# Reading a nanobody interface on a putative ester cyclase

The target is a putative ester cyclase from Hansschlegelia, possibly a single domain of it, and the binder is a nanobody.

Target sequence: MTRDELEALYRRYIACLNERRLDEAESFYWDELLYNGERMSRAEWRARAIEDSFAAMPDLQWSVEKLVIEEDFVAARLRDTATLTREWQGLRPTGRRAAFGENVFYRFRDGRIDEVWSIADVVALASPDPA

Starting binder: EVQLVESGGGLVQPGGSLRLSCAASGYTSGISRMGWYRQAPGKGREFVAAISYSGYTNYADSVKGRFTISRDNSKNTVYLQMNSLRAEDTAVYYCAAKDGFFGYIEYWGQGTQVTVSS

Here is the predicted structure of the unmutated complex.
């Protein structure tokens, strides 16, 4: 797959997420993947990572700020915006719309994702620790 | 807040076995990766074993073939079966776990003592 083809595919994947076209979004993944070193099914990733996030942050959106493509790797600097509306992942909501950065590396194999490394600066979603 | 409670430690002879348990409560999104670390007196804390939500396991080289980690997701409980124990396994064993798929915050138990001596 050419660099330009992989960039277009990745930007279409982000569009699928932003528009909540989740059946199409999951088709960008193989049936199993590694996420930050943890093996899981695509169905687990969709339910526990994506659908749970949308339930907690109905307005979650991603913007691609930077994109580096080398061979089968896509490295993305994303700007995420969201309002956390409930306690989620140990984070207490502020009720304020927040923006935060996310750095993600994707490995593609035969045109689909089989590995992801992600770090997101989610402090902006949470209330300060009262203690 | 997530709380982790370890149990099953004790005194055992070399070559013996123990089974540690760690039960999680107070989580908001379900416990993801769980693991065991240990700390001997005067030493740093070292990794022992970890298990993902899906059951993928990792072990320190020093315990491979002797220790087995497992979990029960319905109880958010992790177990460490320790066989063929050696004096060098003597340590306080700590449970560690992450709440939710992304695991932004890692929680630690208070530890359980394992002593291997004649």
């Amino acid at each position: 797959m050419t660099r330009d083809e992989l960039e277009a595919l990745y930007r279409r994947y982000i569009a699928c997420l932003n528009e909540r076209r989740l059946d199409e979004a999951e088709s960008f993944y193989w049936d199993e993947l590694l996420y930050n070193g943890e093996r899981m099914s695509r169905a687990e990733w969709r339910a526990r990572a994506i659908e749970d996030s949308f339930a907690a942050m109905p307005d979650l959106q991603w913007s691609v700020e930077k994109l580096v493509i080398e061979e089968d790797f896509v490295a993305a600097r994303l700007r995420d915006t969201a309002t956390l509306t409930r306690e989620w992942q140990g984070l207490r909501p502020t009720g304020r719309r927040a923006a935060f950065g996310e750095n993600v590396f994707y490995r593609f194999r035969d045109g689909r994702i089989d590995e992801v490394w992600s770090i997101a600066d989610v402090v902006a979603l949470a209330s300060p620790d009262p203690a | 807040e997530v709380q982790l409670v370890e149990s099953g430690g004790g005194l055992v002879q070399p070559g013996g076995s123990l089974r540690l348990s760690c039960a999680a409560s107070g989580y908001t999104s379900g416990i993801s990766r769980m693991g065991w670390y240990r700390q001997a007196p005067g030493k740093g804390r070292e990794f022992v074993a970890a298990i993902s939500y899906s059951g993928y396991t990792n072990y320190a080289d020093s315990v491979k073939g002797r220790f087995t980690i497992s979990r029960d997701n319905s109880k958010n409980t992790v177990y460490l079966q320790m066989n063929s124990l050696r004096a060098e396994d003597t340590a306080v064993y700590y449970c560690a776990a992450k709440d939710g798929f992304f695991g932004y915050i890692e929680y630690w138990g208070q530890g359980t003592q394992v002593t291997v001596s004649s």

Numbering runs sequentially along each chain, without an antibody scheme. Every structure and outcome here comes from computation, not from an assay.

At the start, all three binding loops touch the target. In CDR1, T28 and S29 hold the target loop spanning E87 to G90. In CDR2, S52, Y53 and S54 meet target E38, E44 and R48. In CDR3, F101 and F102 pack around target Y35 and A49, while Y104 and I105 lie against W88, Q89, G90 and V122. Each mutant is compared with the current lead, initially this design.

## 1. Position 56 in CDR2

The edit is Y to R at position 56. By the model's reckoning, this mutant is a much weaker binder than the current lead. Y56 makes no stable contact with the target, yet with arginine there the binder cannot be placed reliably. The contacts do not explain this, and the tyrosine stays.

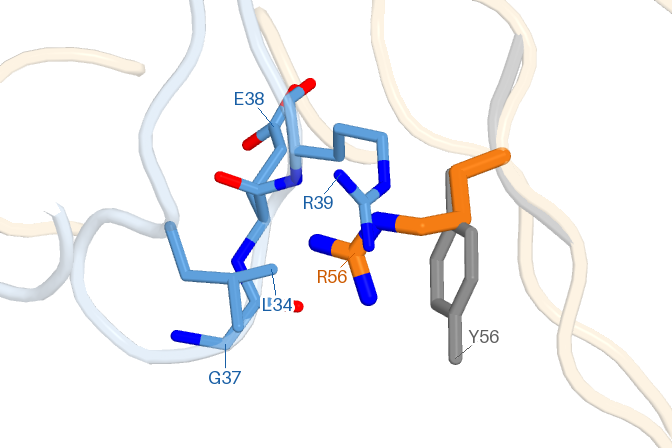
Y to R at position 56, overlaid on the earlier pose near target L34, G37, E38 and R39, with the old side chain gray, the new one orange and target residues blue. In every panel, a dashed line is a polar contact in that particular model; the text goes by what most predictions agree on, which may be fewer bonds.

## 2. Positions 30 and 103

The edits are G to S at position 30 and G to T at position 103. With both in place, predicted affinity is essentially unchanged. Binder G30 only grazes target R48, whereas serine hydrogen-bonds to Q89. Position 103 trades a faint contact with Q89 for one with V122. Binder Y104 gains a hydrogen bond to N36, but S29 loses its bond to the Q89 backbone. Gains and losses may cancel, and neither edit is kept.

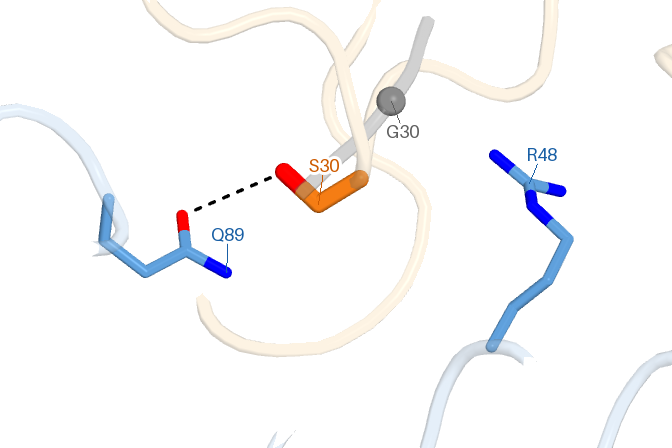
G to S at position 30 near target R48 and Q89, with the old binder overlaid on the new pose.

## 3. Position 99 in CDR3

The edit is D to N at position 99. Its computed effect on binding is neutral. The aspartate skims target Q89 and G90, while the uncharged amide hydrogen-bonds to Q89. The pose shifts, bringing binder Y27 against D52, W88 and Q89 but costing S29, F101 and F102 some contacts. The new bond brings no evident net benefit, and the lead stands.

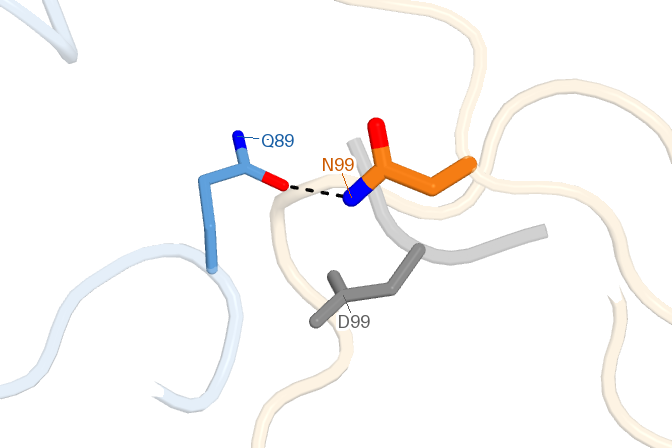
D to N at position 99 beside target Q89, with the old binder overlaid on the new pose.

## 4. Position 105 in CDR3

The edit is I to S at position 105. The model classes this mutant as affinity-preserving. Isoleucine packs against target G90, and the smaller serine only brushes Q89, while binder S54 adds packing with E44. The G90 contact seems to contribute little in this pose. The edit is not kept.

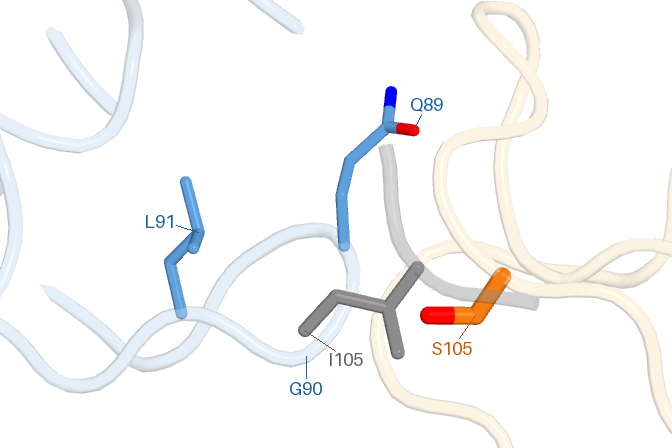
I to S at position 105 near target Q89, G90 and L91.

## 5. Position 104 in CDR3

The edit is Y to V at position 104. The mutant is expected to bind about as well as the current lead. The tyrosine rests on target W88, Q89 and V122, whereas valine holds no lasting contact. New hydrogen bonds, from binder S29 to R48 and from S54 to S41, may compensate for the missing ring. The lead is unchanged.

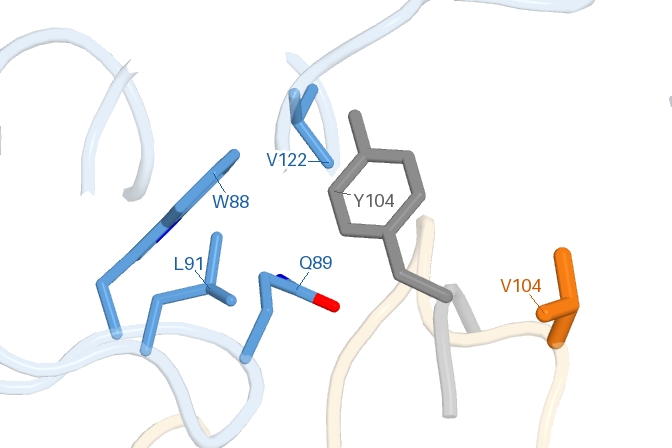
Y to V at position 104 near target W88, Q89, L91 and V122.

## 6. Positions 99 and 103

The edits are D to F at position 99 and G to T at position 103. The model rates this mutant a stronger binder than the current lead. Neither new side chain does much directly: F99 grazes target Q89, and T103 grazes N36 and V122. The pose shifts, however. Binder F102 forms a backbone-to-backbone hydrogen bond with strand residue A120, Y104 bonds to N36, and Y27 packs on G90.

The gain may come from this reseating, although some contacts are lost, including F102 against Y35. Neither edit is tested alone, so they share the credit, and the pair becomes the current lead.

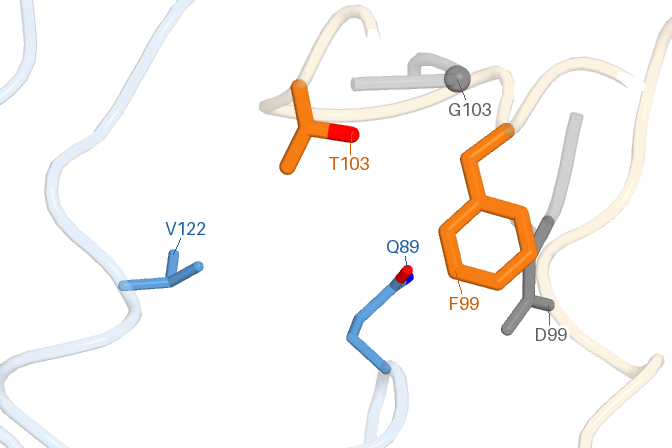
D to F at position 99 and G to T at position 103 near target Q89 and V122, with the old binder overlaid on the new pose.

## 7. Positions 32 and 56

The edits are S to P at position 32 and Y to R at position 56. Once they are made, predicted affinity is far lower, and no reliable pose emerges. In the lead, binder S32 lightly touches target E38 and R48, while Y56 now hydrogen-bonds to target E32 and packs on R39. Proline could strain CDR1, but the arginine was already disruptive in mutant 1 and may suffice here. Both are dropped.

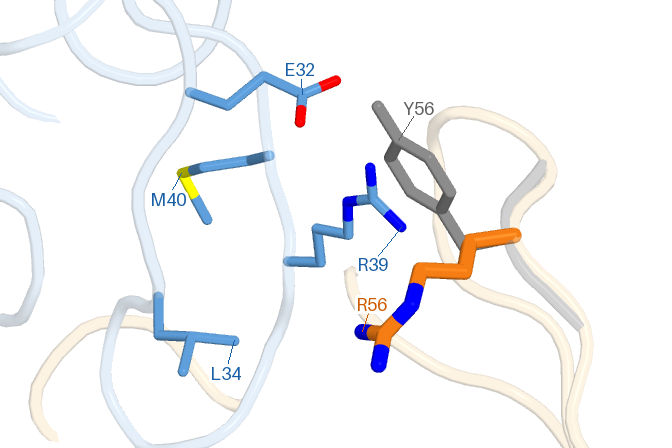
Y to R at position 56, overlaid on the earlier pose near target E32, L34, R39 and M40.

## 8. Position 30 in CDR1

The edit is G to L at position 30. Its modelled effect on binding is negative. Where glycine only skims target R48, leucine packs on D52 and Q89, and binder R33 and F101 gain backbone hydrogen bonds. Added contacts do not account for a decline, though a greasy side chain may sit poorly against these polar residues. Glycine stays.

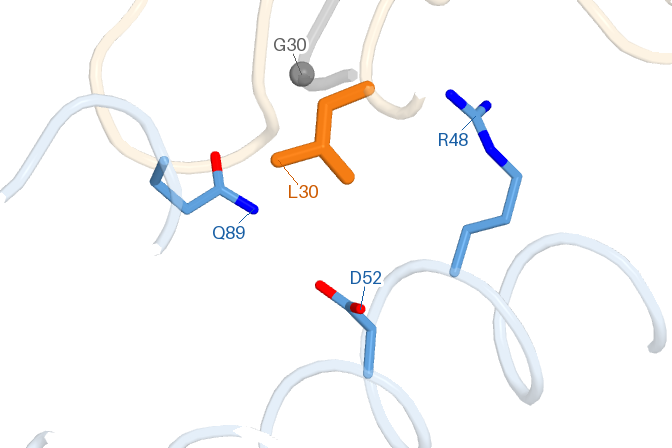
G to L at position 30 near target R48, D52 and Q89.

## 9. Positions 99 and 103

The edits are F to K at position 99 and T to I at position 103. The prediction marks this mutant as affinity-lowering. Lysine gives up the faint contact with target Q89. Isoleucine engages more than threonine, packing on L91 and V122 and bonding to Q89 through its backbone. But the pose moves, and binder Y27 leaves G90 while I31 and Y53 lose contacts with R48. Either edit could be responsible, and neither is kept.

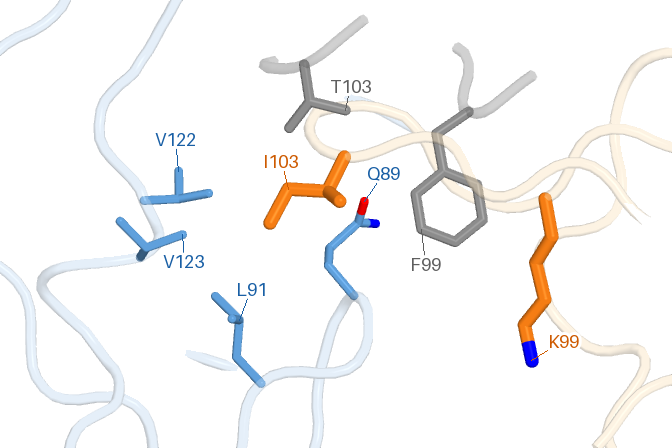
F to K at position 99 and T to I at position 103 near target Q89, L91, V122 and V123.

## 10. Position 54 in CDR2

The edit is S to Q at position 54. With it, the binder is predicted to hold the target about equally well. Serine hydrogen-bonds to target E44, whereas the longer glutamine packs on R48. The pose adjusts, with binder Y56 settling against E44 and A47. CDR2 appears to have more than one workable seat on this helix. The lead stands.

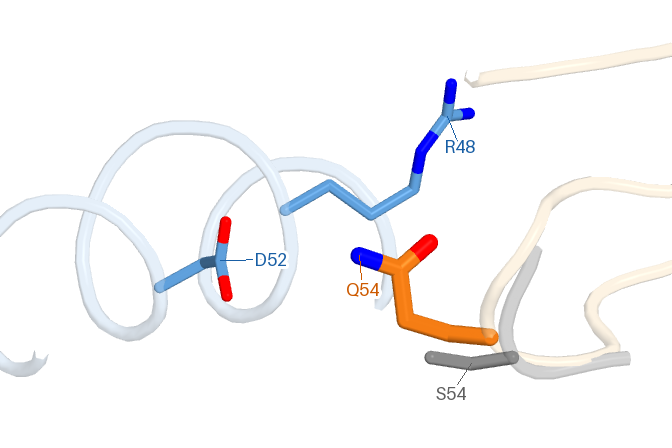
S to Q at position 54 near target R48 and D52, with the old binder overlaid on the new pose.

## 11. Positions 101 and 102

The edits are F to K at position 101 and F to N at position 102. In the model, this is a far weaker binder than the current lead, with no dependable pose. F101 packs among target Y35, M40, R48 and A49, while F102 lies on W88 and pairs its backbone with A120. Charged and polar replacements probably cannot fill these largely nonpolar sites, though their separate costs are unknown. Both rings stay.

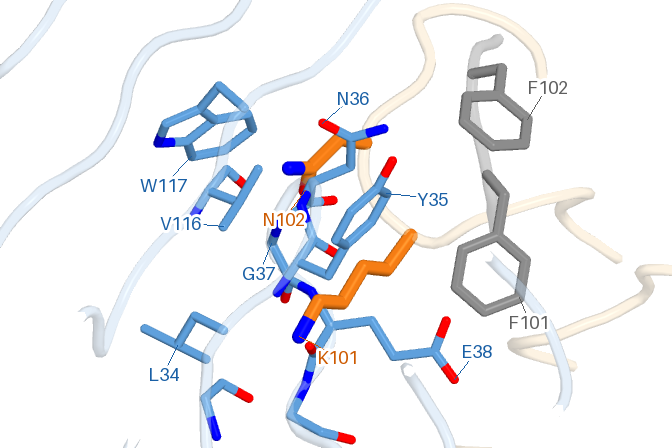
F to K at position 101 and F to N at position 102, overlaid on the earlier pose near target L33 to R39, V116 and W117.

## 12. Position 100 in CDR3

The edit is G to I at position 100. With isoleucine in the sequence, computed affinity is higher. Glycine hardly reaches target Y35 and N36, whereas isoleucine packs on Y35 and E38 and makes a backbone hydrogen bond to N36. The branched side chain plausibly fills spare room and steadies the loop. Although binder Y53 and S54 lose contacts with E44, this mutant becomes the current lead.

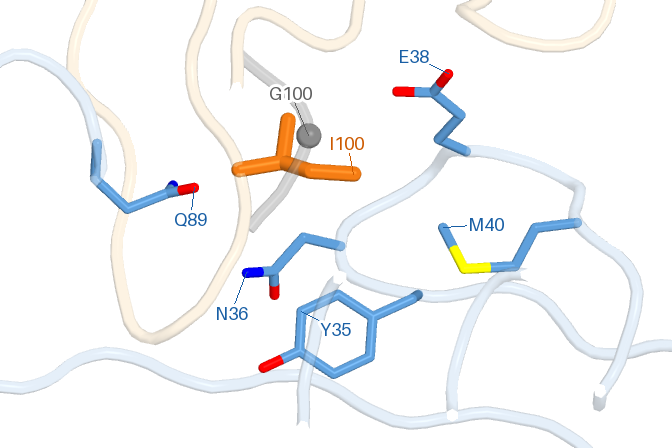
G to I at position 100 near target Y35, N36, E38, M40 and Q89.

## 13. Position 27 in CDR1

The edit is Y to F at position 27. Its predicted effect on binding is positive. Tyrosine packs on target E87, G90 and R92, while phenylalanine keeps only G90. Next door, binder T28 gains packing on R86 and hydrogen bonds to E87, as I31 and S32 lose bonds to R48. Removing the hydroxyl may let CDR1 settle more closely against the target loop. The edit joins the lead.

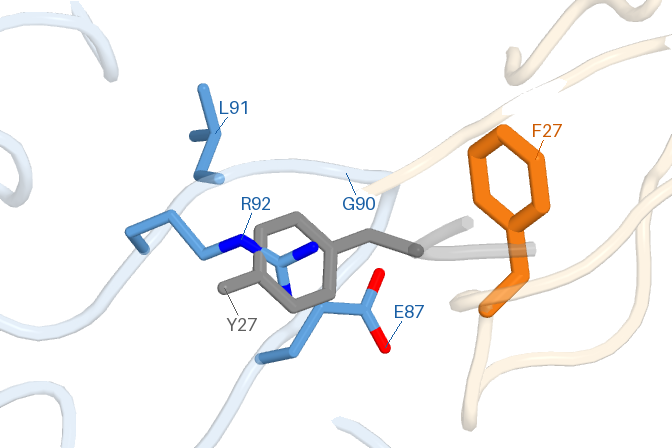
Y to F at position 27 near target E87, G90, L91 and R92.

## 14. Position 53 in CDR2

The edit is Y to V at position 53. The model labels this mutant strongly affinity-lowering. Tyrosine both packs against target R48 and hydrogen-bonds to it, while valine keeps only the packing. Losing that bond, along with a broad ring suited to lying against arginine, is the likely cause. Tyrosine stays.

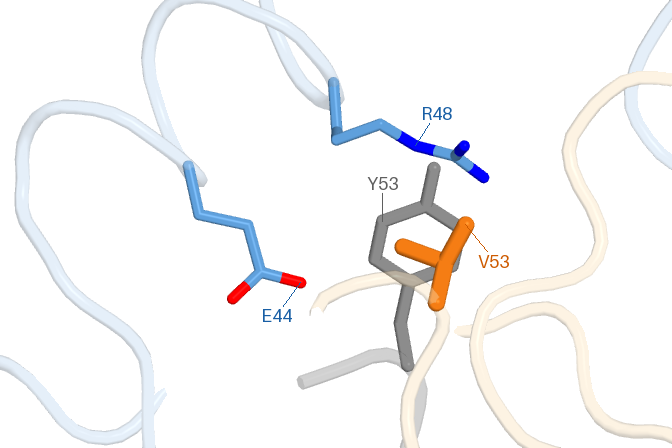
Y to V at position 53 near target E44 and R48.

## 15. Position 33 in CDR1

The edit is R to K at position 33. The mutant is expected to bind about as well as the current lead. Both side chains pack on target E38 and form a salt bridge with it, so either positive group seems adequate. The lead keeps its arginine.

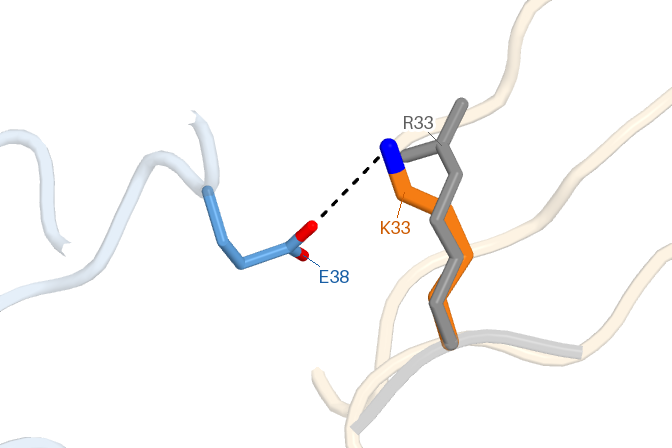
R to K at position 33 beside target E38.

## The best design and what the target favors

The best design is mutant 13, which carries Y to F at position 27, D to F at position 99, G to I at position 100 and G to T at position 103. It is predicted to bind far better than the start, with a confidently modelled interface.

Final binder: EVQLVESGGGLVQPGGSLRLSCAASGFTSGISRMGWYRQAPGKGREFVAAISYSGYTNYADSVKGRFTISRDNSKNTVYLQMNSLRAEDTAVYYCAAKFIFFTYIEYWGQGTQVTVSS

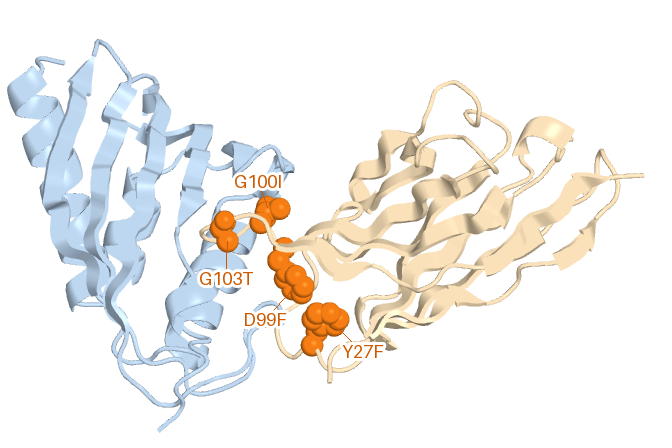
The whole final complex, with the target pale blue, the binder pale orange and side chains changed from the start as orange spheres.

The predictions favor a hydrophobic CDR3 core. Binder I100 and F101 cover target Y35 and its neighbours, while F102 sits among L60, W62, W88, E102 and A120 and pairs its backbone with the strand at I119 and A120. F99 and T103 are favored as a pair.

Around that core, the model prefers phenylalanine at binder position 27 against target G90, with T28 bonding to E87, and tyrosine at 53 against R48. Either arginine or lysine at 33 serves target E38. Positions 54, 104 and 105 each tolerate a substitution, though only in earlier leads.

The predictions argue against arginine at 56, valine at 53, leucine at 30, lysine at 99 combined with isoleucine at 103, and replacing both rings at 101 and 102 with polar side chains.